Client: The target, a DUF5082 family protein from Salipaludibacillus, has a lone tryptophan, on a loop beside a long helical surface.

Its sequence is: MITDVSSLNNQITNLRSSIYSMNQQVSLKTEEISRLKMALSDLNGYSSEFDSSKKLCLMPELTAKTWFGSLASKFQSFQSGDLQRGYLALSQNQLNNVIANVEEKISTLESSVNQLERNISSHNTRINQLTEQRNQELRRT

My starting two-helix minibinder is: MSKKEKKKAAAKAKFEESLKLFKKNEEFLRELKEDGGDDDDDEEIEKELEELRKKLELAKDIVLEYL

Predicted structure:
């Protein structure tokens, strides 16, 4: 356990530089997580709204009017066909896929932040150990 | 184009195609009203459909950013 003071100081300096870099990464990733969580909240709100509005795309109903013939028939076919398919593709396929992508990105970023925070904690423990070793070496001389 | 960019462009086109259907729906309803149909319930439904379209337009901006 004989290591000179200069070597111990260099190791401590390197660890502090690494902690500084990791803290900057944590800051940037935490900001991105915040932005993604806000977007996710908006997307989940739209998902709920669009699910509850599904029946609105079948309105108005033409049964209580004098509407009949070619125009009314074309409208009903469009309403129950293309409009319904388009709405479900938006509200159930595309929106849910984007929500899943955002959730996955948040999970990946949170995992990265957690690992960085563990590494910072480990580096601080190591700095404390090296600092005590340096103090012991200084007392011997 | 990369595979991811190609998939993103296809999803964008599909999203925009679906939004055009809502504009077409508004035109259809206007055509039906000009042909003599009118009802207070129909006017409220038209307003709700317009609000839904506006929300779909807003959701489009977020969806396209995160595809």
């Amino acid at each position: 356990m004989i290591t000179d003071v200069s070597s111990l100081n260099n190791q401590i300096t390197n660890l502090r530089s690494s902690i500084y870099s990791m803290n900057q990464q944590v800051s940037l990733k935490t900001e991105e997580i915040s932005r993604l969580k806000m977007a996710l909240s908006d997307l989940n709100g739209y998902s709920s709204e669009f699910d509850s509005s599904k029946k609105l795309c079948l309105m108005p109903e033409l049964t209580a009017k004098t509407w009949f013939g070619s125009l009314a028939s074309k409208f009903q076919s469009f309403q129950s066909g293309d409009l319904q398919r388009g709405y479900l593709a938006l509200s159930q396929n595309q929106l849910n896929n984007v929500i899943a992508n955002v959730e996955e990105k948040i999970s990946t970023l949170e995992s990265s932040v957690n690992q960085l925070e563990r590494n910072i904690s480990s580096h601080n423990t190591r700095i404390n150990q090296l600092t005590e070793q340096r103090n012991q070496e200084l007392r011997r001389t | 184009m990369s595979k991811k960019e190609k998939k993103k462009a296809a999803a964008k086109a599909k999203f925009e195609e679906s939004l055009k259907l809502f504009k077409k729906n508004e035109e259809f309803l206007r055509e039906l009203k000009e042909d003599g149909g009118d009802d207070d319930d129909d006017e409220e439904i038209e307003k709700e459909l317009e609000e839904l379209r506006k929300k779909l337009e807003l959701a489009k901006d977020i969806v396209l950013e995160y595809l």

How should I read your answers?

Consultant: Every structure and outcome here is predicted, and none is measured. Each design is compared with the template, the best sequence so far, and every substitution is in the binder.

Client: What does Asn25 to Phe, in the first helix, do?

Consultant: It is predicted to be very harmful. Asn25 lies against the target's Phe78 and Leu83, which look like suitable partners for a ring, yet the design has no reliable placement. The contacts don't explain why.

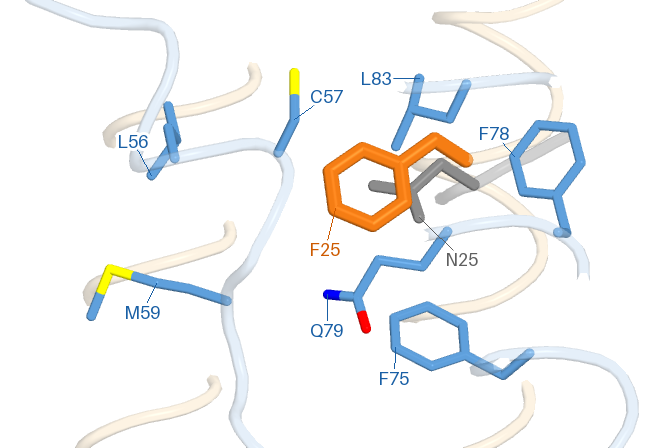
Asn25 to Phe near target Phe75, Phe78 and Leu83, with the old side chain gray, the new one orange and target residues blue. Dashes in these pictures mark polar contacts in a single prediction; only those that persist from model to model count as bonds in the text.

Client: How about Ala11 to Met, Ile45 to Leu, Ala59 to Thr and Tyr66 to Phe together?

Consultant: That is a large predicted loss. In the template, Ala11 makes a backbone hydrogen bond to target Gln94. On the second helix, Ile45 meets target Met59 and Pro60, Ala59 meets Tyr46 and Phe50, and Tyr66 meets Leu36, Ala39 and Val102. The new pose is uncertain, and no single substitution can be blamed.

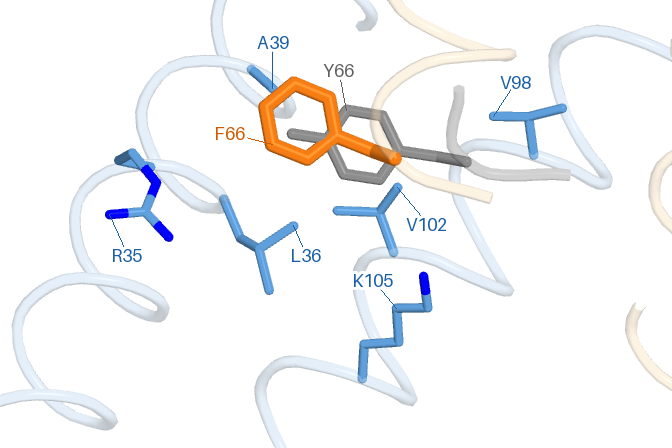
Tyr66 to Phe beside target Leu36, Ala39 and Val102.

Client: And Lys55 to Glu, in the second helix?

Consultant: Expect it to reduce affinity sharply. Lys55 rests on target Phe50 and forms a salt bridge with Glu49. Reversing the charge probably turns attraction into repulsion, and no dependable pose emerges.

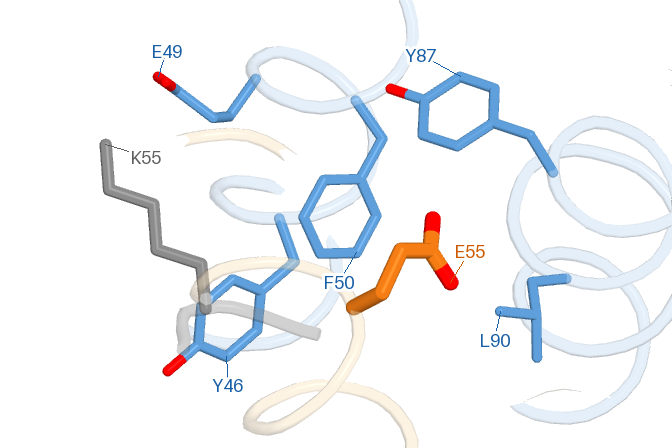
Lys55 to Glu, laid onto the template's pose, near target Glu49 and Phe50.

Client: What about its neighbor, Leu56 to Phe?

Consultant: This is predicted to be harmful. The binder's Leu56 nestles among target Phe50, Tyr87 and Leu90. A rigid ring may be too bulky there, though the pose is too uncertain to show it.

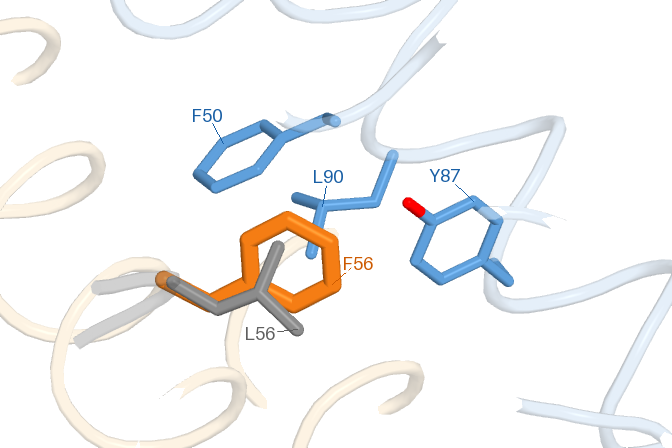
Leu56 to Phe among target Phe50, Tyr87 and Leu90.

Client: What of Ser18 to Gly, Asn25 to Phe, Gly37 to Val and Asp41 to Glu?

Consultant: They bring a large predicted gain and become the template. Phe25 keeps the asparagine's partners and adds target Leu56 and Phe75, filling out a hydrophobic patch. Two positions without steady contacts gain them: Val37, in the binder's loop, reaches the target's tryptophan, Trp67, and Glu41 reaches Met59. Gly18 gives up serine's hydrogen bond to the backbone of target Gly86 and only grazes Leu90.

Since Phe25 alone is a predicted loss, the benefit depends on something it comes with. Perhaps the smaller residue at 18 lets the first helix settle differently.

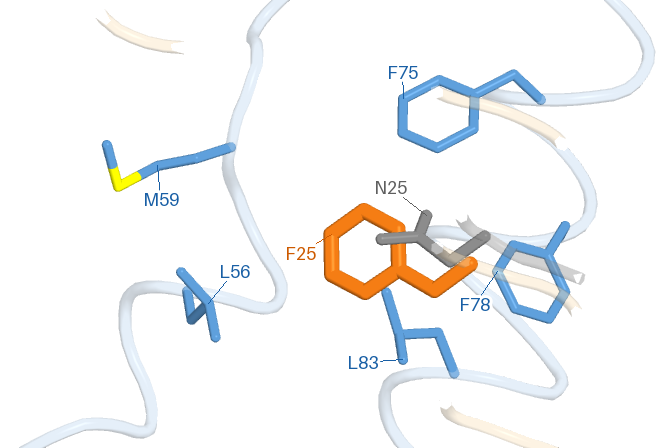
Asn25 to Phe among target Leu56, Phe75, Phe78 and Leu83.

Client: What happens with Leu19 to Ile, in the first helix?

Consultant: It is predicted to be helpful, and is carried forward. Neither side chain touches the target consistently, so the contacts offer no explanation.

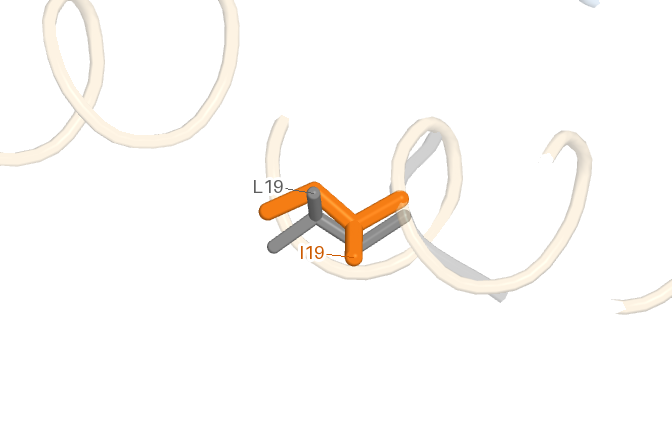
Leu19 to Ile, with no target residue close enough to draw.

Client: Suppose I combine Leu21 to Tyr, Lys24 to Gly, Phe25 to Tyr and Glu48 to Asp?

Consultant: Affinity is expected to fall steeply. Leu21 fits against target Phe78, Asp82, Leu83 and Gly86, Lys24 leans on Phe78, and Glu48 hydrogen-bonds to Ser53. The tyrosines may crowd the hydrophobic patch, glycine may loosen the helix, and aspartate may fall short. Without a credible pose, these remain guesses.

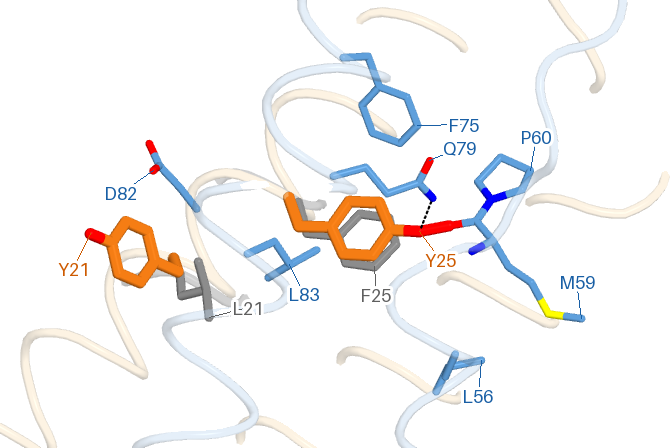
Phe25 to Tyr and Leu21 to Tyr near target Phe75, Asp82 and Leu83.

Client: And Leu32 to Gln, Glu41 to Asp, Glu48 to Leu and Leu67 to Val?

Consultant: The prediction is a heavy loss, with no clear binding arrangement. Glutamine puts a polar group where Leu32 meets target Leu62, Leu71 and Phe75, and Leu48 cannot keep the side-chain hydrogen bond to Ser53. Shorter side chains may also weaken position 41's contact with target Met59, and the binder tip's contact with Asn101 and Val102. Any of these could contribute.

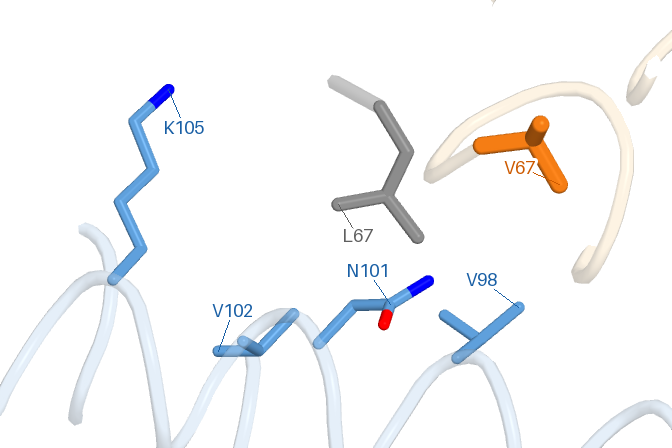
Leu67 to Val near target Asn101 and Val102.

Client: How does Phe25 to Ile fare alone?

Consultant: It is predicted to be strongly harmful. Phe25 sits against target Phe75, Phe78 and Leu83, while the isoleucine design cannot be placed with confidence. In this template, hydrophobicity alone seems insufficient, and the ring's reach and flat shape probably matter.

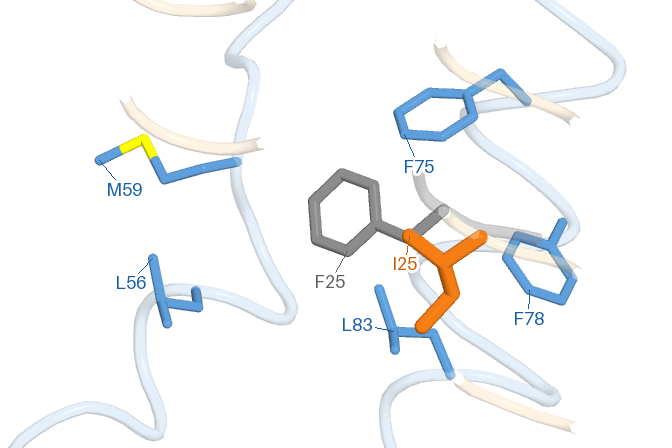
Phe25 to Ile beside target Phe75, Phe78 and Leu83.

Client: What about Glu46 to Ile, in the second helix?

Consultant: That should reduce predicted affinity. Neither residue has a steady target contact, but binder Leu21 loses target Asp82, Leu49 loses target Leu56, and Glu48 loses its hydrogen bond to Ser53. The effect appears indirect, perhaps a shift of the helices.

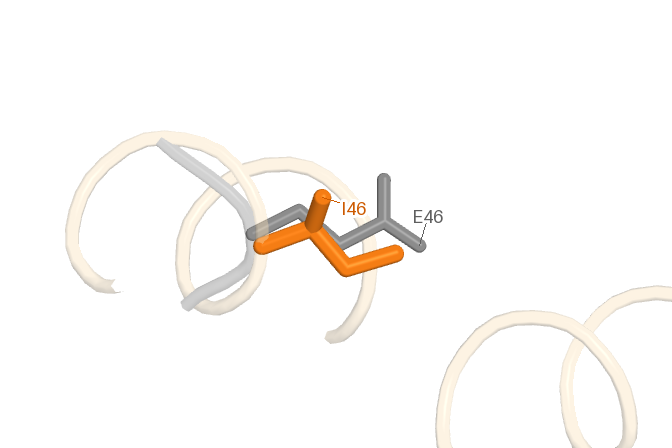
Glu46 to Ile, with no target residue within drawing range.

Client: Take Leu32 to Met, Leu52 to Asn, Lys55 to Glu and Ala59 to Pro.

Consultant: Together they give a large predicted loss. Met32 remains hydrophobic, but Asn52 replaces a leucine lying on target Glu49 and Phe50, Glu55 forfeits the salt bridge to Glu49, and proline tends to break helices. No firm pose survives to help separate these possible causes.

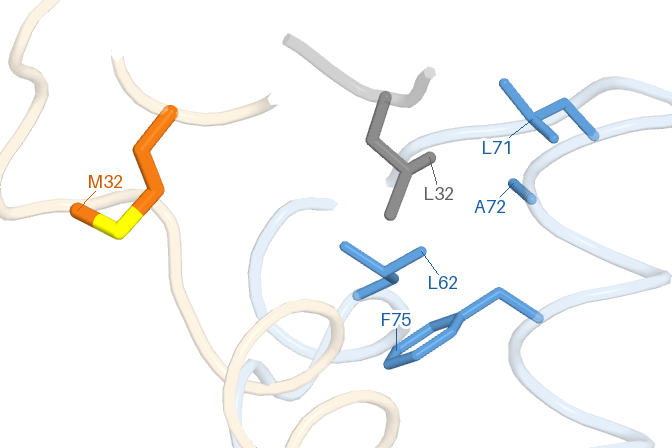
Leu32 to Met, laid onto the template's pose, near target Leu62, Leu71 and Phe75.

Client: And Phe25 to Glu, Asp39 to Glu, Asp42 to Leu and Ile62 to Glu?

Consultant: These are expected to reduce affinity greatly. Acids replace both Phe25 in its hydrophobic patch and Ile62 against target Ala39 and Leu43, and burying charge is usually costly. Asp39's salt bridge to target Lys65 might survive lengthening, and binder Asp42 only brushes Pro60. The pose is unresolved, so the blame is uncertain.

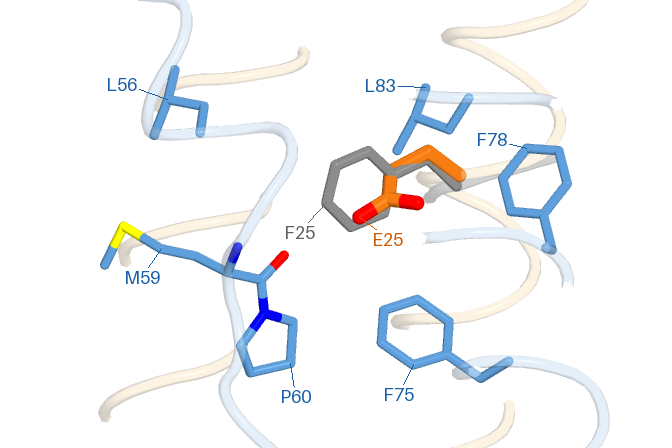
Phe25 to Glu near target Phe75, Phe78 and Leu83.

Client: What does Lys55 to Ile do?

Consultant: A large loss is predicted. Isoleucine keeps contact with target Tyr46 and Glu49 and adds Phe50, but cannot form the salt bridge. As with glutamate here, leaving target Glu49 without a positive partner seems costly.

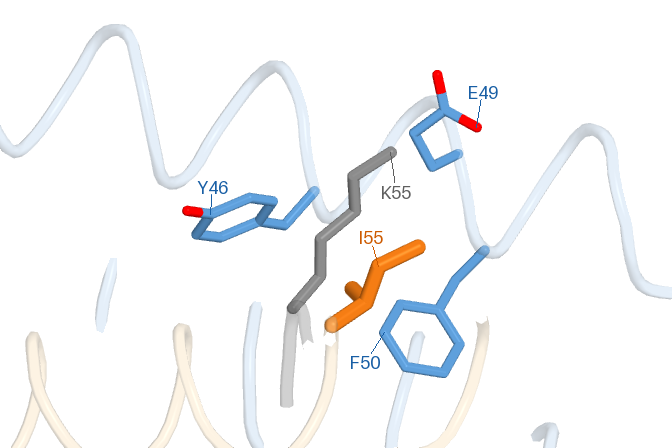
Lys55 to Ile beside target Tyr46, Glu49 and Phe50.

Client: And Val63 to Tyr, near the second helix's end?

Consultant: It is predicted to be harmful. Both residues touch target Val98. Binder Leu67 gains target Lys105, while Phe15 loses Leu95, suggesting that the larger ring nudges this end of the binder.

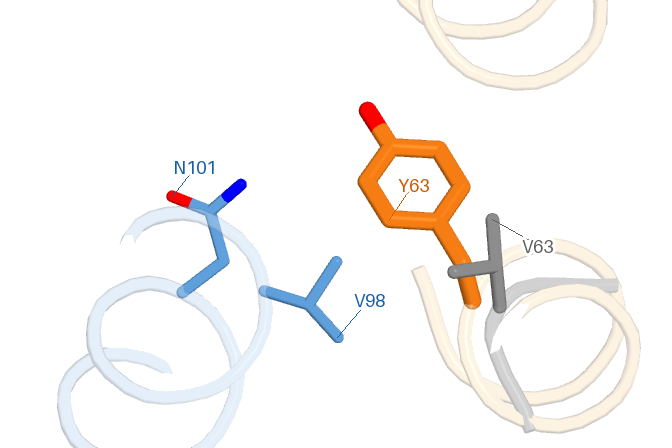
Val63 to Tyr near target Val98 and Asn101.

Client: How about Asp42 to Met, Glu51 to Lys, Lys55 to Ile and Ala59 to Thr?

Consultant: This set is expected to enhance affinity, and becomes the template. Glu51 holds a like charge near target Glu49, whereas Lys51 forms a salt bridge with it. That plausibly frees Ile55 to cover Tyr46 and Phe50 without stranding the acid. Thr59 packs against target Leu43, Leu95 and Val98, where alanine makes only glancing contact, and Met42 has no steady partner. No design isolates which substitution matters most.

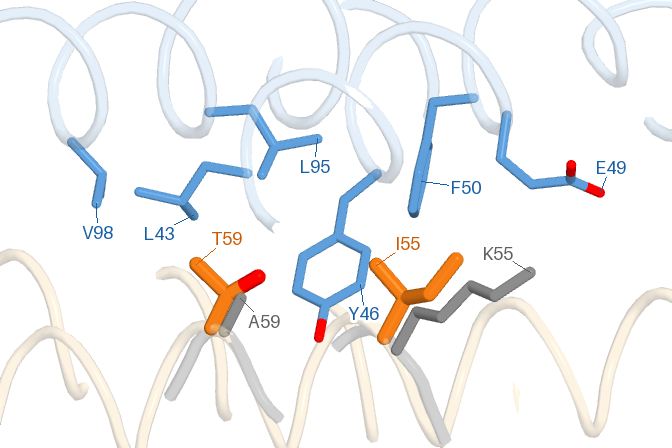
Lys55 to Ile and Ala59 to Thr near target Leu43, Tyr46, Glu49, Phe50, Leu95 and Val98.

Client: What of Phe28 to Lys, Asp39 to Asn, Leu52 to Glu and Ile62 to Val?

Consultant: They amount to a predicted loss, and the binder docks differently. Position 28 leaves target Leu71, Lys74, Phe75 and Phe78 for the Tyr46 region and a salt bridge with target Asp42. Asn39 trades the Lys65 salt bridge for a hydrogen bond to Asn101. Position 52 moves from target Phe50 and Tyr87 to Gly86 and Leu90, and position 62 from Ala39 and Leu43 to Phe75. Charging two hydrophobic anchors may disfavor the original pose.

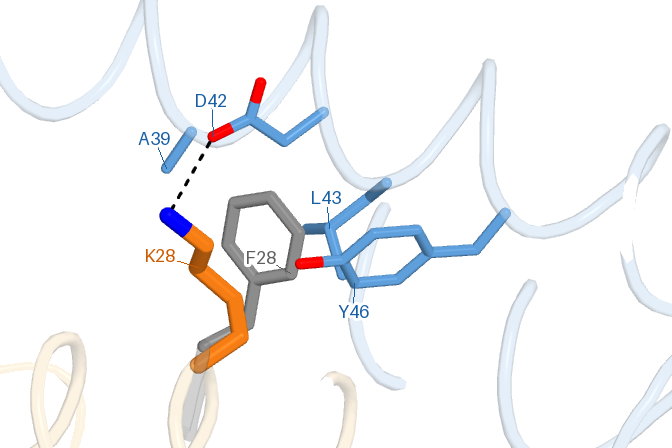
Phe28 to Lys, with the old binder laid onto the new pose, near target Ala39, Asp42, Leu43 and Tyr46.

Client: And Leu58 to Lys, in the second helix?

Consultant: It is predicted to be harmless, with no clear gain, so the template stays. Both residues lie against target Tyr46, and lysine's long hydrocarbon stem probably stands in for leucine.

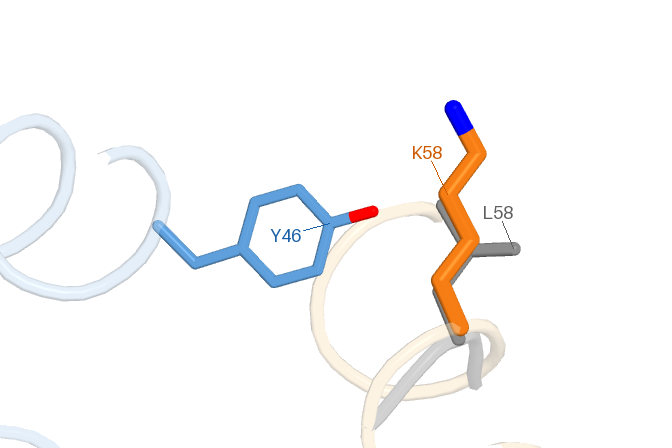
Leu58 to Lys beside target Tyr46.

Client: Which design is best overall?

Consultant: The one carrying Gly18, Ile19, Phe25, Val37, Glu41, Met42, Lys51, Ile55 and Thr59. It is predicted to bind far better than the start, with a confidently modelled interface.

Its sequence is: MSKKEKKKAAAKAKFEEGIKLFKKFEEFLRELKEDGVDDDEMEEIEKELEKLRKILELTKDIVLEYL

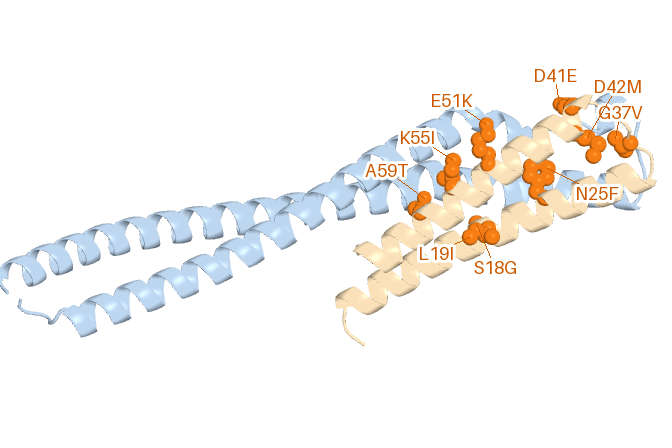
The final complex, with the target pale blue, the binder pale orange and side chains that differ from the start as orange spheres.

Client: So what does this target want from a binder?

Consultant: The predictions favor two largely hydrophobic helical faces. On the first helix, Leu21, Phe25, Phe28 and Leu32 cover the target's Leu71, Phe75, Phe78 and Leu83, though Phe25 is favored only alongside its companion substitutions. On the second, Leu52, Ile55 and Leu56 surround target Phe50, while compact Thr59 and Val63 meet Val98. Between them, Val37 reaches target Trp67, and acids at 39 and 41 pair with Lys65.

They also favor a lysine facing target Glu49, from binder position 51 or 55. They argue against leaving that acid unpaired, adding rings at 56 or 63, trading the established Phe25 for isoleucine and, less certainly, putting charges into the hydrophobic anchors.